Tuning a minibinder against archaeal elongation factor 1-beta

The starting design is a 66-residue minibinder that rests two helices against elongation factor 1-beta from a Euryarchaeota archaeon. All structures and binding outcomes here are computed predictions, not laboratory measurements.

Target sequence: MGTVSVIYRVLPQDVETNIETIMEEIKKAVPSDVTLRGMQVKDVAFGLKEVLVAVLMKDEGGKADEVEKKLSTISGVGSVDVLDITLV

Starting design: SPEQRRQIREHKREIRFYKLVLMILKRAYMRVPPGSGAGKELLEAMGRAIQKIKEHKAGLQEAKNQ

Structure prediction before any mutation:
Amino acid sequence: MGTVSVIYRVLPQDVETNIETIMEEIKKAVPSDVTLRGMQVKDVAFGLKEVLVAVLMKDEGGKADEVEKKLSTISGVGSVDVLDITLV
Amino acid sequence: SPEQRRQIREHKREIRFYKLVLMILKRAYMRVPPGSGAGKELLEAMGRAIQKIKEHKAGLQEAKNQ
Repeated sequence: MGTVSVIYRVLPQDVETNIETIMEEIKKAVPSDVTLRGMQVKDVAFGLKEVLVAVLMKDEGGKADEVEKKLSTISGVGSVDVLDITLV
Repeated sequence: SPEQRRQIREHKREIRFYKLVLMILKRAYMRVPPGSGAGKELLEAMGRAIQKIKEHKAGLQEAKNQ
């Protein structure tokens, strides 16, 4: 049973959505058995931002999908993508 | 091939992503005054999102041909 590194891309619902509020909710939503390695805000277009979220978790089937779903339920989040899964 | 399947998935993901970005920009555009500076910037941003969609559609077709 190994460890995987996962990068999520979180897109807000609107240009006006407060990205700092989303980042705080992400910290709360990450399960205790998942390590939050960091977050980076990137510009997408016209002030619309995205957050790249880097985590470490055990390589257990469905775990990355479970975290993705949790992030998707955060108020103000429009979508969540899994950009990368790498065994570490 | 695994590489081909990965490339197809990635292009489809990016197409979906930029379509969402475009939708968000369109909503913002409807809220600003016609002909405003903000409206011009939004039209330019929408154009760049459309270009990204076109690029990934072309990449998707190329990956499917491998």

Helix 1 makes most of the contacts. Near one end, its R13 lies on target D81 and L83 and hydrogen-bonds to the backbone of target V82, while E14 and R16 form salt bridges with target R9 and D81, respectively. In the middle, binder F17, V21, I24 and L25 cover a largely nonpolar patch formed by target L11, V44, A45 and L48. Farther along, binder R27 and R31 pair with D14 and E16 in a target loop. Helix 2 sets E41 and L42 against target F46.

Each mutant is made from the best design so far, called the template, and compared with it. Mutations are always in the binder.

Is the predicted effect of F17→Y, I53→V and K57→E on affinity enhancing, neutral or detrimental?

Result: Enhancing, and this mutant becomes the template. Y17 keeps the phenylalanine's contacts with target R9 and L11, and its hydroxyl adds a hydrogen bond to target E50. Binder V21 loses touch with target L48. Positions 53 and 57, in helix 2, have no lasting target contact before or after. The new hydrogen bond is a plausible source of the gain, though the three mutations are not separated.

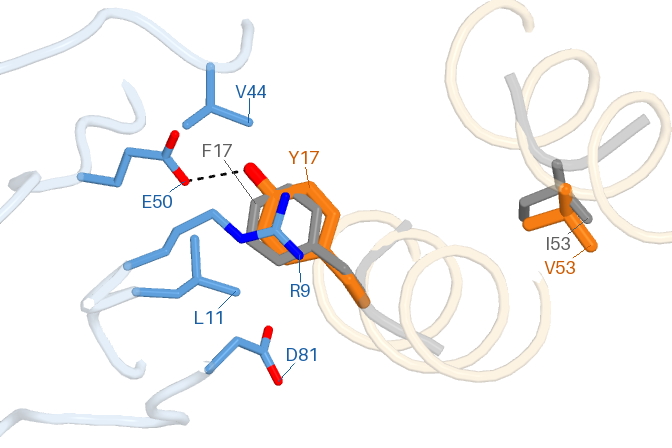
F17→Y and I53→V near target R9, L11 and E50, with old side chains in gray, new ones in orange and target residues in blue. Dashes in these pictures mark polar contacts in a single prediction; some don't hold up in repeat predictions, and the text doesn't count them.

After Y17→F and A38→Y, is the binder expected to bind better or worse than the template?

Result: Worse, so the template stays. F17 lies against target R9, L11 and V44 but cannot hydrogen-bond to target E50. In helix 2, Y38 touches target F46 as the alanine did, while binder L42 loses that contact. The missing hydroxyl, crowding by the larger residue 38, or both could be responsible.

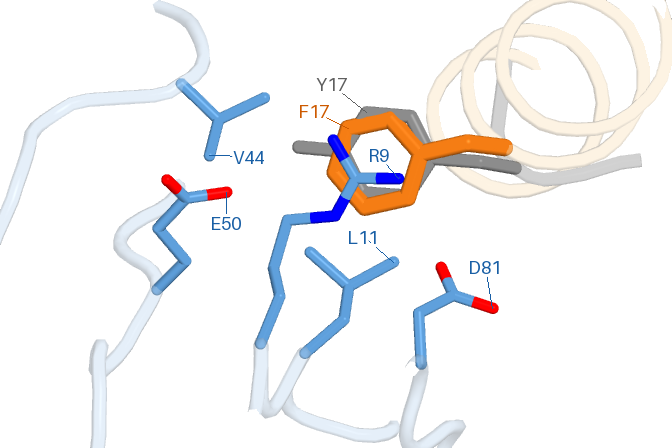
Y17→F with target R9, L11, V44 and E50.

Do Y17→W, R27→K and V53→I together rate as positive, negative or null for predicted affinity?

Result: Negative, most likely. W17 still hydrogen-bonds to target E50 and spreads farther, reaching target V10, S79 and D81. However, K27 keeps only the salt bridge to target D14, dropping the arginine's hydrogen bond to the backbone of target Q13, and binder R13 loses its bond to the target V82 backbone. I53 makes no steady contact. The broader ring apparently does not make up for the other changes.

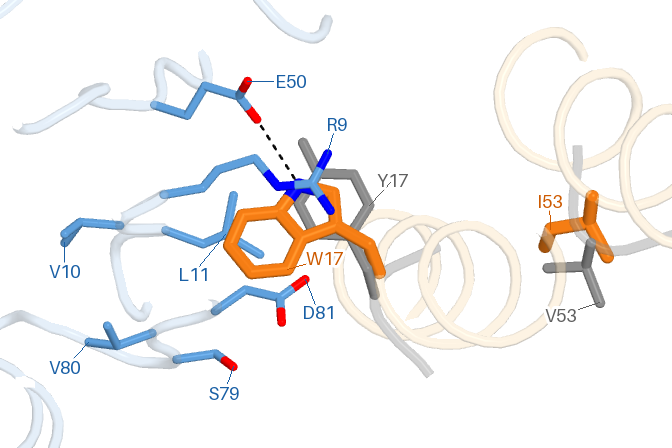
Y17→W and V53→I, with target R9, L11, E50, S79 and D81.

A quick check on Y17→Q, A38→M and L42→Y: predicted gain, loss or wash?

Result: A large loss. The mutant cannot be placed on the target with confidence, so only the old contacts can guide us. Glutamine removes the ring that lay on target R9 and L11, and both helix 2 mutations add bulk beside target F46. Either site could be the problem.

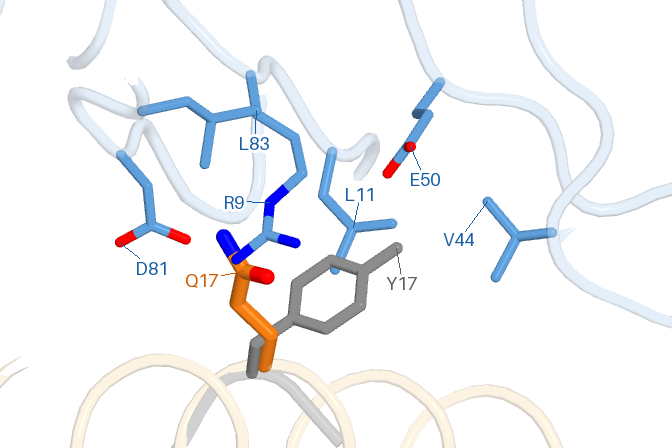
Y17→Q laid onto the earlier design's pose, near target R9, L11 and E50.

How does the L42→V mutant compare with the template in modelled affinity?

Result: It outperforms the template and takes its place. The shorter, still nonpolar valine stays against target F46. Binder A28 now reaches that ring too, and binder R31 gains a salt bridge to target D14. A small resettling of the helices may explain the benefit, which here belongs to a single mutation.

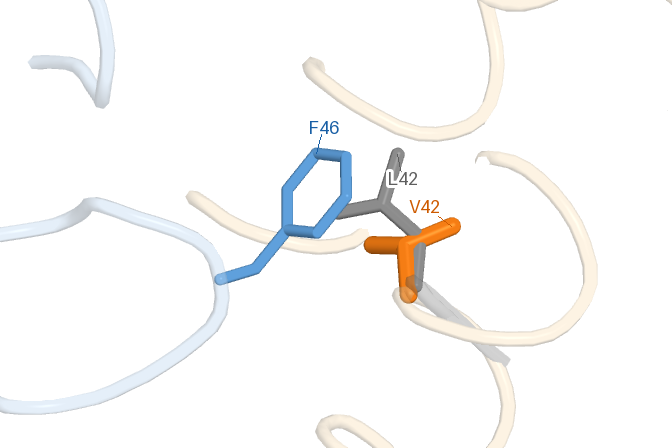
L42→V beside target F46.

How would you classify E14→R, L20→H and I24→G for predicted affinity: enhancing, neutral or detrimental?

Result: Strongly detrimental, with no reliable binding arrangement. In the template, binder E14 pairs with target R9, L20 grazes target L11 and S79, and I24 fits against target L11, Q13, D14 and L48. Arginine at 14 would face a like charge, histidine makes position 20 more polar, and glycine strips away a well-connected side chain. Their shares of the damage are unknown.

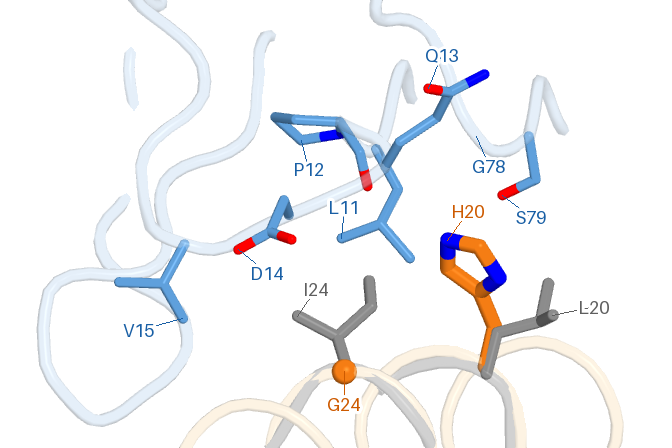
I24→G and L20→H laid onto the earlier design's pose, near target L11, Q13, D14 and S79.

With V21→G, is the binder predicted to do better or worse than the template?

Result: Far worse. Binder V21 sits in the middle of helix 1, against target L11, V44 and L48, and without it no trustworthy complex emerges. Glycine probably leaves a hole over this nonpolar patch, and it also tends to loosen helices. With only one mutation, the loss can be assigned to this position.

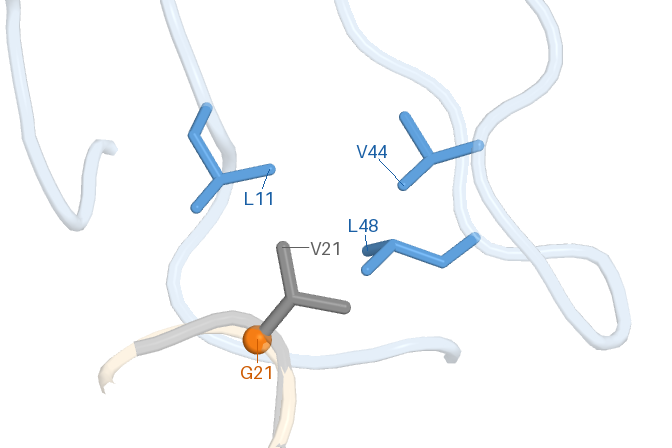
V21→G laid onto the earlier design's pose, with target L11, V44 and L48.

Is the pair E14→Q and R16→E positive, negative or null for computed affinity?

Result: Strongly negative, most likely, and the binder's placement becomes uncertain. The template has complementary salt bridges here, from E14 to target R9 and from R16 to target D81. Glutamine removes the charge from the first, and glutamate would turn the second into a repulsion. This suggests that the charge pattern matters, without showing which half matters more.

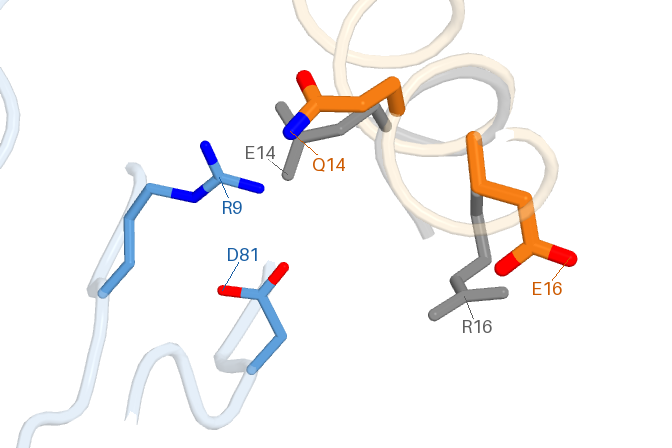
E14→Q and R16→E with target R9 and D81.

Do L20→Y, L25→K and R31→E add up to a predicted gain, loss or wash?

Result: A heavy loss, again without a dependable model of the complex. Binder L25 lay on target A45, a nonpolar spot ill suited to lysine's charge. Binder R31 paired with target D14 and E16, which would both repel a glutamate. Tyrosine adds bulk where L20 only brushed target L11 and S79. Any of these could contribute.

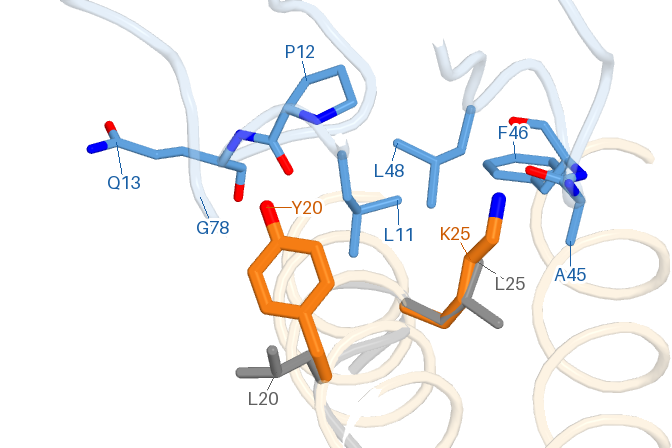
L20→Y and L25→K laid onto the earlier design's pose, near target L11, A45, F46 and L48.

Where does the mutant with P2→L and L22→F stand against the template in expected affinity?

Result: It far outperforms the template and replaces it. Both positions are in helix 1, and neither holds a target contact before or after. The one addition is that binder L20 settles against target L11. The contacts do not explain so large a gain, though an effect on the binder's own fold is possible.

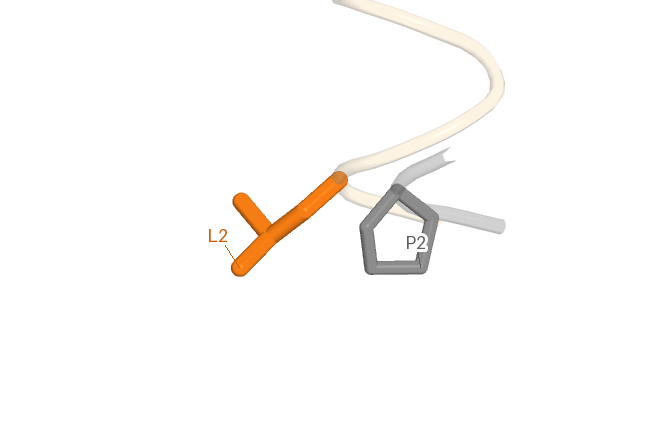
P2→L, with no target residue close enough to be drawn.

Are E10→Y, K26→F and V42→L, taken together, predicted to be enhancing, neutral or detrimental?

Result: Enhancing, and all three enter the template. Positions 10 and 26 in helix 1 stay out of steady contact, and L42 touches target F46 as the valine did. Three contacts actually disappear: binder L20 with target L11, binder A28 with target F46, and binder R31 with target D14. The interface therefore offers no clear explanation. Since valine did better when tested alone, the other two mutations may be outweighing a cost at 42, or the preference may depend on context.

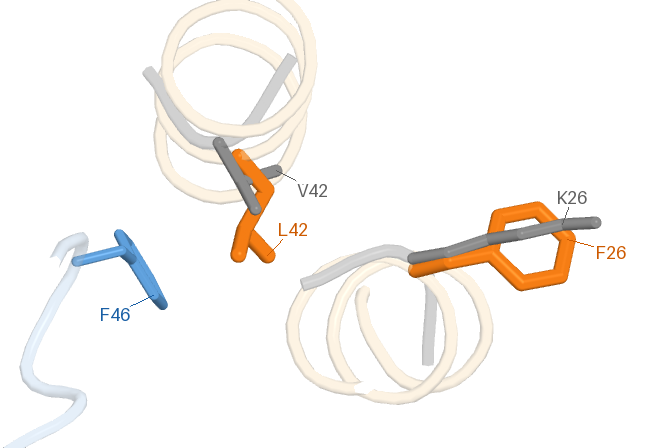
V42→L and K26→F, with target F46.

Should we expect better or worse binding than the template's after Y17→F, R27→K and V53→I?

Result: Worse. F17 remains on target R9 and L11 but gives up the contact and hydrogen bond with target E50. This time K27 keeps both of the arginine's interactions, with target D14 and the target Q13 backbone, and I53 again has no steady contact. The lost hydroxyl is the most visible cause. Still, the mutations at 27 and 53 also appeared in the unfavorable tryptophan mutant, so they may share the blame.

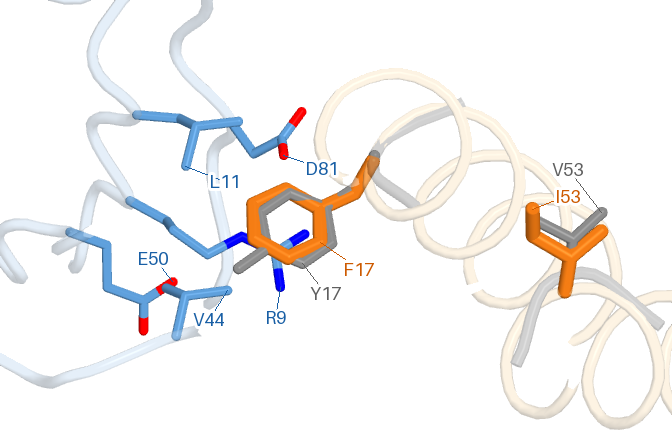
Y17→F and V53→I, with target R9, L11 and E50.

What rating does L42→E get for predicted affinity: positive, negative or null?

Result: Strongly negative, most likely. Glutamate still touches target F46, but binder A38 no longer does. New contacts from binder V21 to target L48 and from binder R31 to target D14 do not rescue the mutant. Leucine and valine both offer the ring a nonpolar surface, whereas a carboxylate is probably costly to shield from water there.

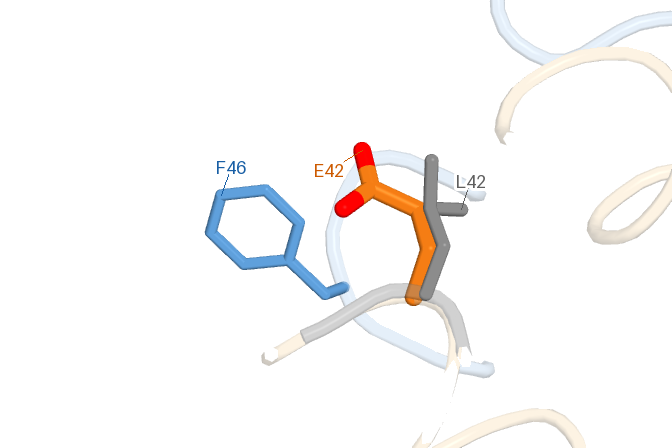
L42→E beside target F46.

Is the forecast for R13→K and R16→P a gain, a loss or a wash?

Result: A loss. K13 keeps the hydrogen bond to the target V82 backbone and is no longer close to the like charge of target R9, but it gives up the arginine's packing on target D81 and L83. P16 loses the salt bridge to target D81 and may distort helix 1. Both mutations weaken the hold on the same target strand, which probably outweighs binder L20 regaining target L11.

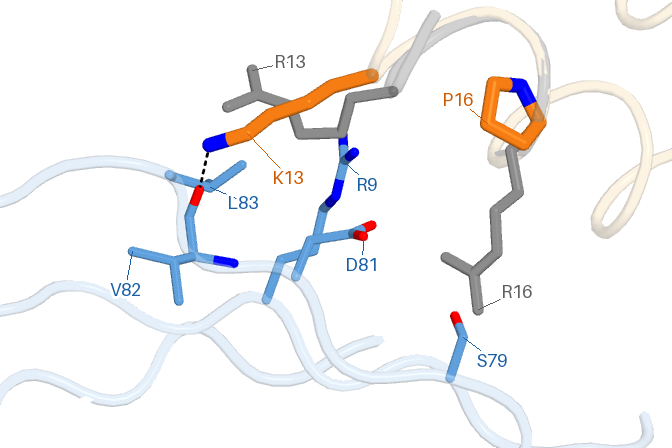
R13→K and R16→P with target R9, D81, V82 and L83.

How does a mutant carrying E14→M, L20→P and A38→S measure up to the template in predicted affinity?

Result: It falls far short. M14 loses the salt bridge to target R9, P20 rests on target S79, and S38 stays against target F46. Binder Y17 gains a backbone hydrogen bond with target R9 but slips off target L11, and binder R13 leaves target D81. These shifts would fit a proline disturbing the middle of helix 1, although the missing charge may matter too.

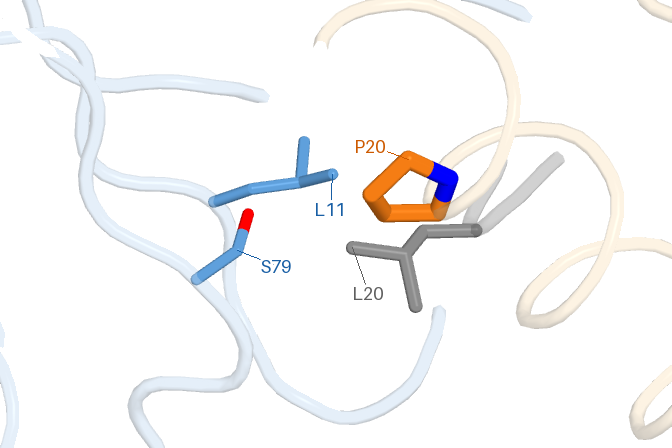
L20→P with target L11 and S79.

Which describes the modelled effect of L20→M, V21→A and E41→Q on affinity: enhancing, neutral or detrimental?

Result: Strongly detrimental. A21 only skims target L11, V44 and L48, where the valine sat firmly on the first two. M20 gains contact with target L11 and binder L25 reaches target L48. Q41 stays on target F46, but binder A38 loses it. Given the glycine result, underfilling position 21 is the leading suspect, though it is not isolated here.

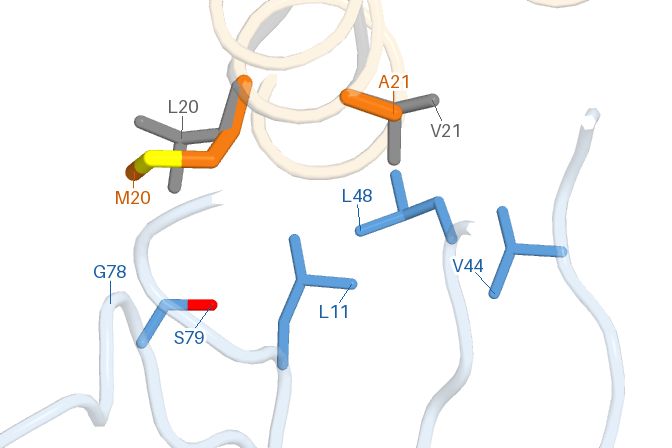
V21→A and L20→M with target L11, V44 and L48.

Does E41→D make for a better or worse predicted binder than the template?

Result: Neither; it is expected to bind about the same, and the template is kept. Aspartate preserves the charge and the contact with target F46, so the extra length of glutamate seems unnecessary at this helix 2 position.

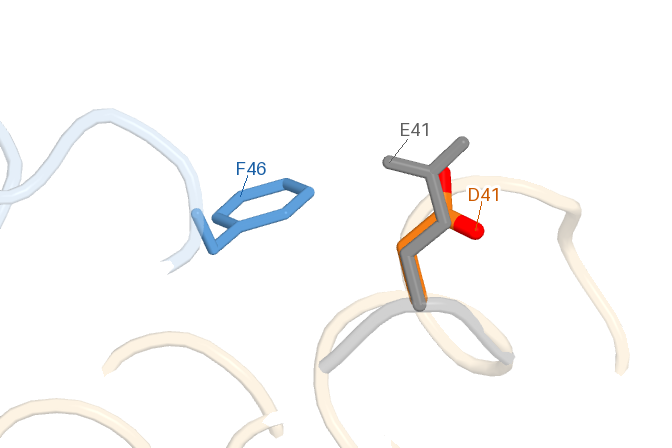
E41→D beside target F46.

The best design overall is the template that emerged from E10→Y, K26→F and V42→L. Relative to the start it carries P2→L, E10→Y, F17→Y, L22→F, K26→F, I53→V and K57→E, with leucine back at 42. It is predicted to bind far better than the starting design, through a confidently modelled interface.

Final design: SLEQRRQIRYHKREIRYYKLVFMILFRAYMRVPPGSGAGKELLEAMGRAIQKVKEHEAGLQEAKNQ

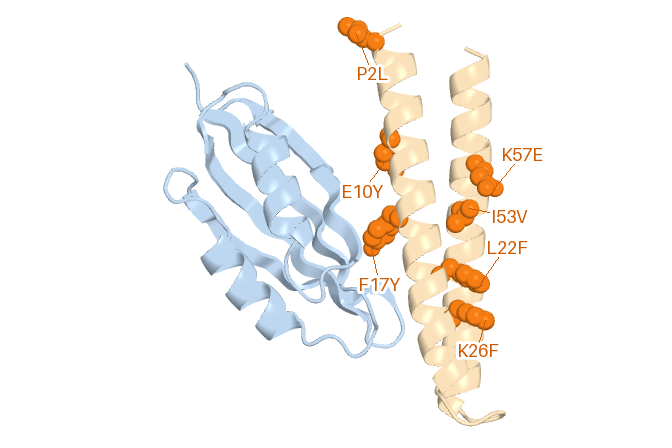
The whole final complex, with the target in pale blue, the binder in pale orange and side chains that differ from the start as orange spheres.

For this target, the predictions favor a helix with a well-filled nonpolar center: binder V21 on target L11 and V44, flanked by I24 and L25 over target L48 and A45. They favor tyrosine at binder 17, where a ring can lie on target R9 and L11 while its hydroxyl reaches target E50. Around that center, the best designs keep matched charges, with binder E14 facing target R9, R16 facing target D81 and R27 facing target D14, plus R13 along the target strand from D81 to L83. That evidence comes from combined mutations. At target F46, the predictions favor leucine or valine at binder 42, keep a small alanine at 38, and accept either acidic residue at 41.

They disfavor shrinking binder position 21, placing glutamate at 42, removing or reversing the paired charges, and putting glycine or proline in the contacting stretch of helix 1. Positions off the interface also deserve attention, since the largest predicted gain comes from two residues with no steady target contact.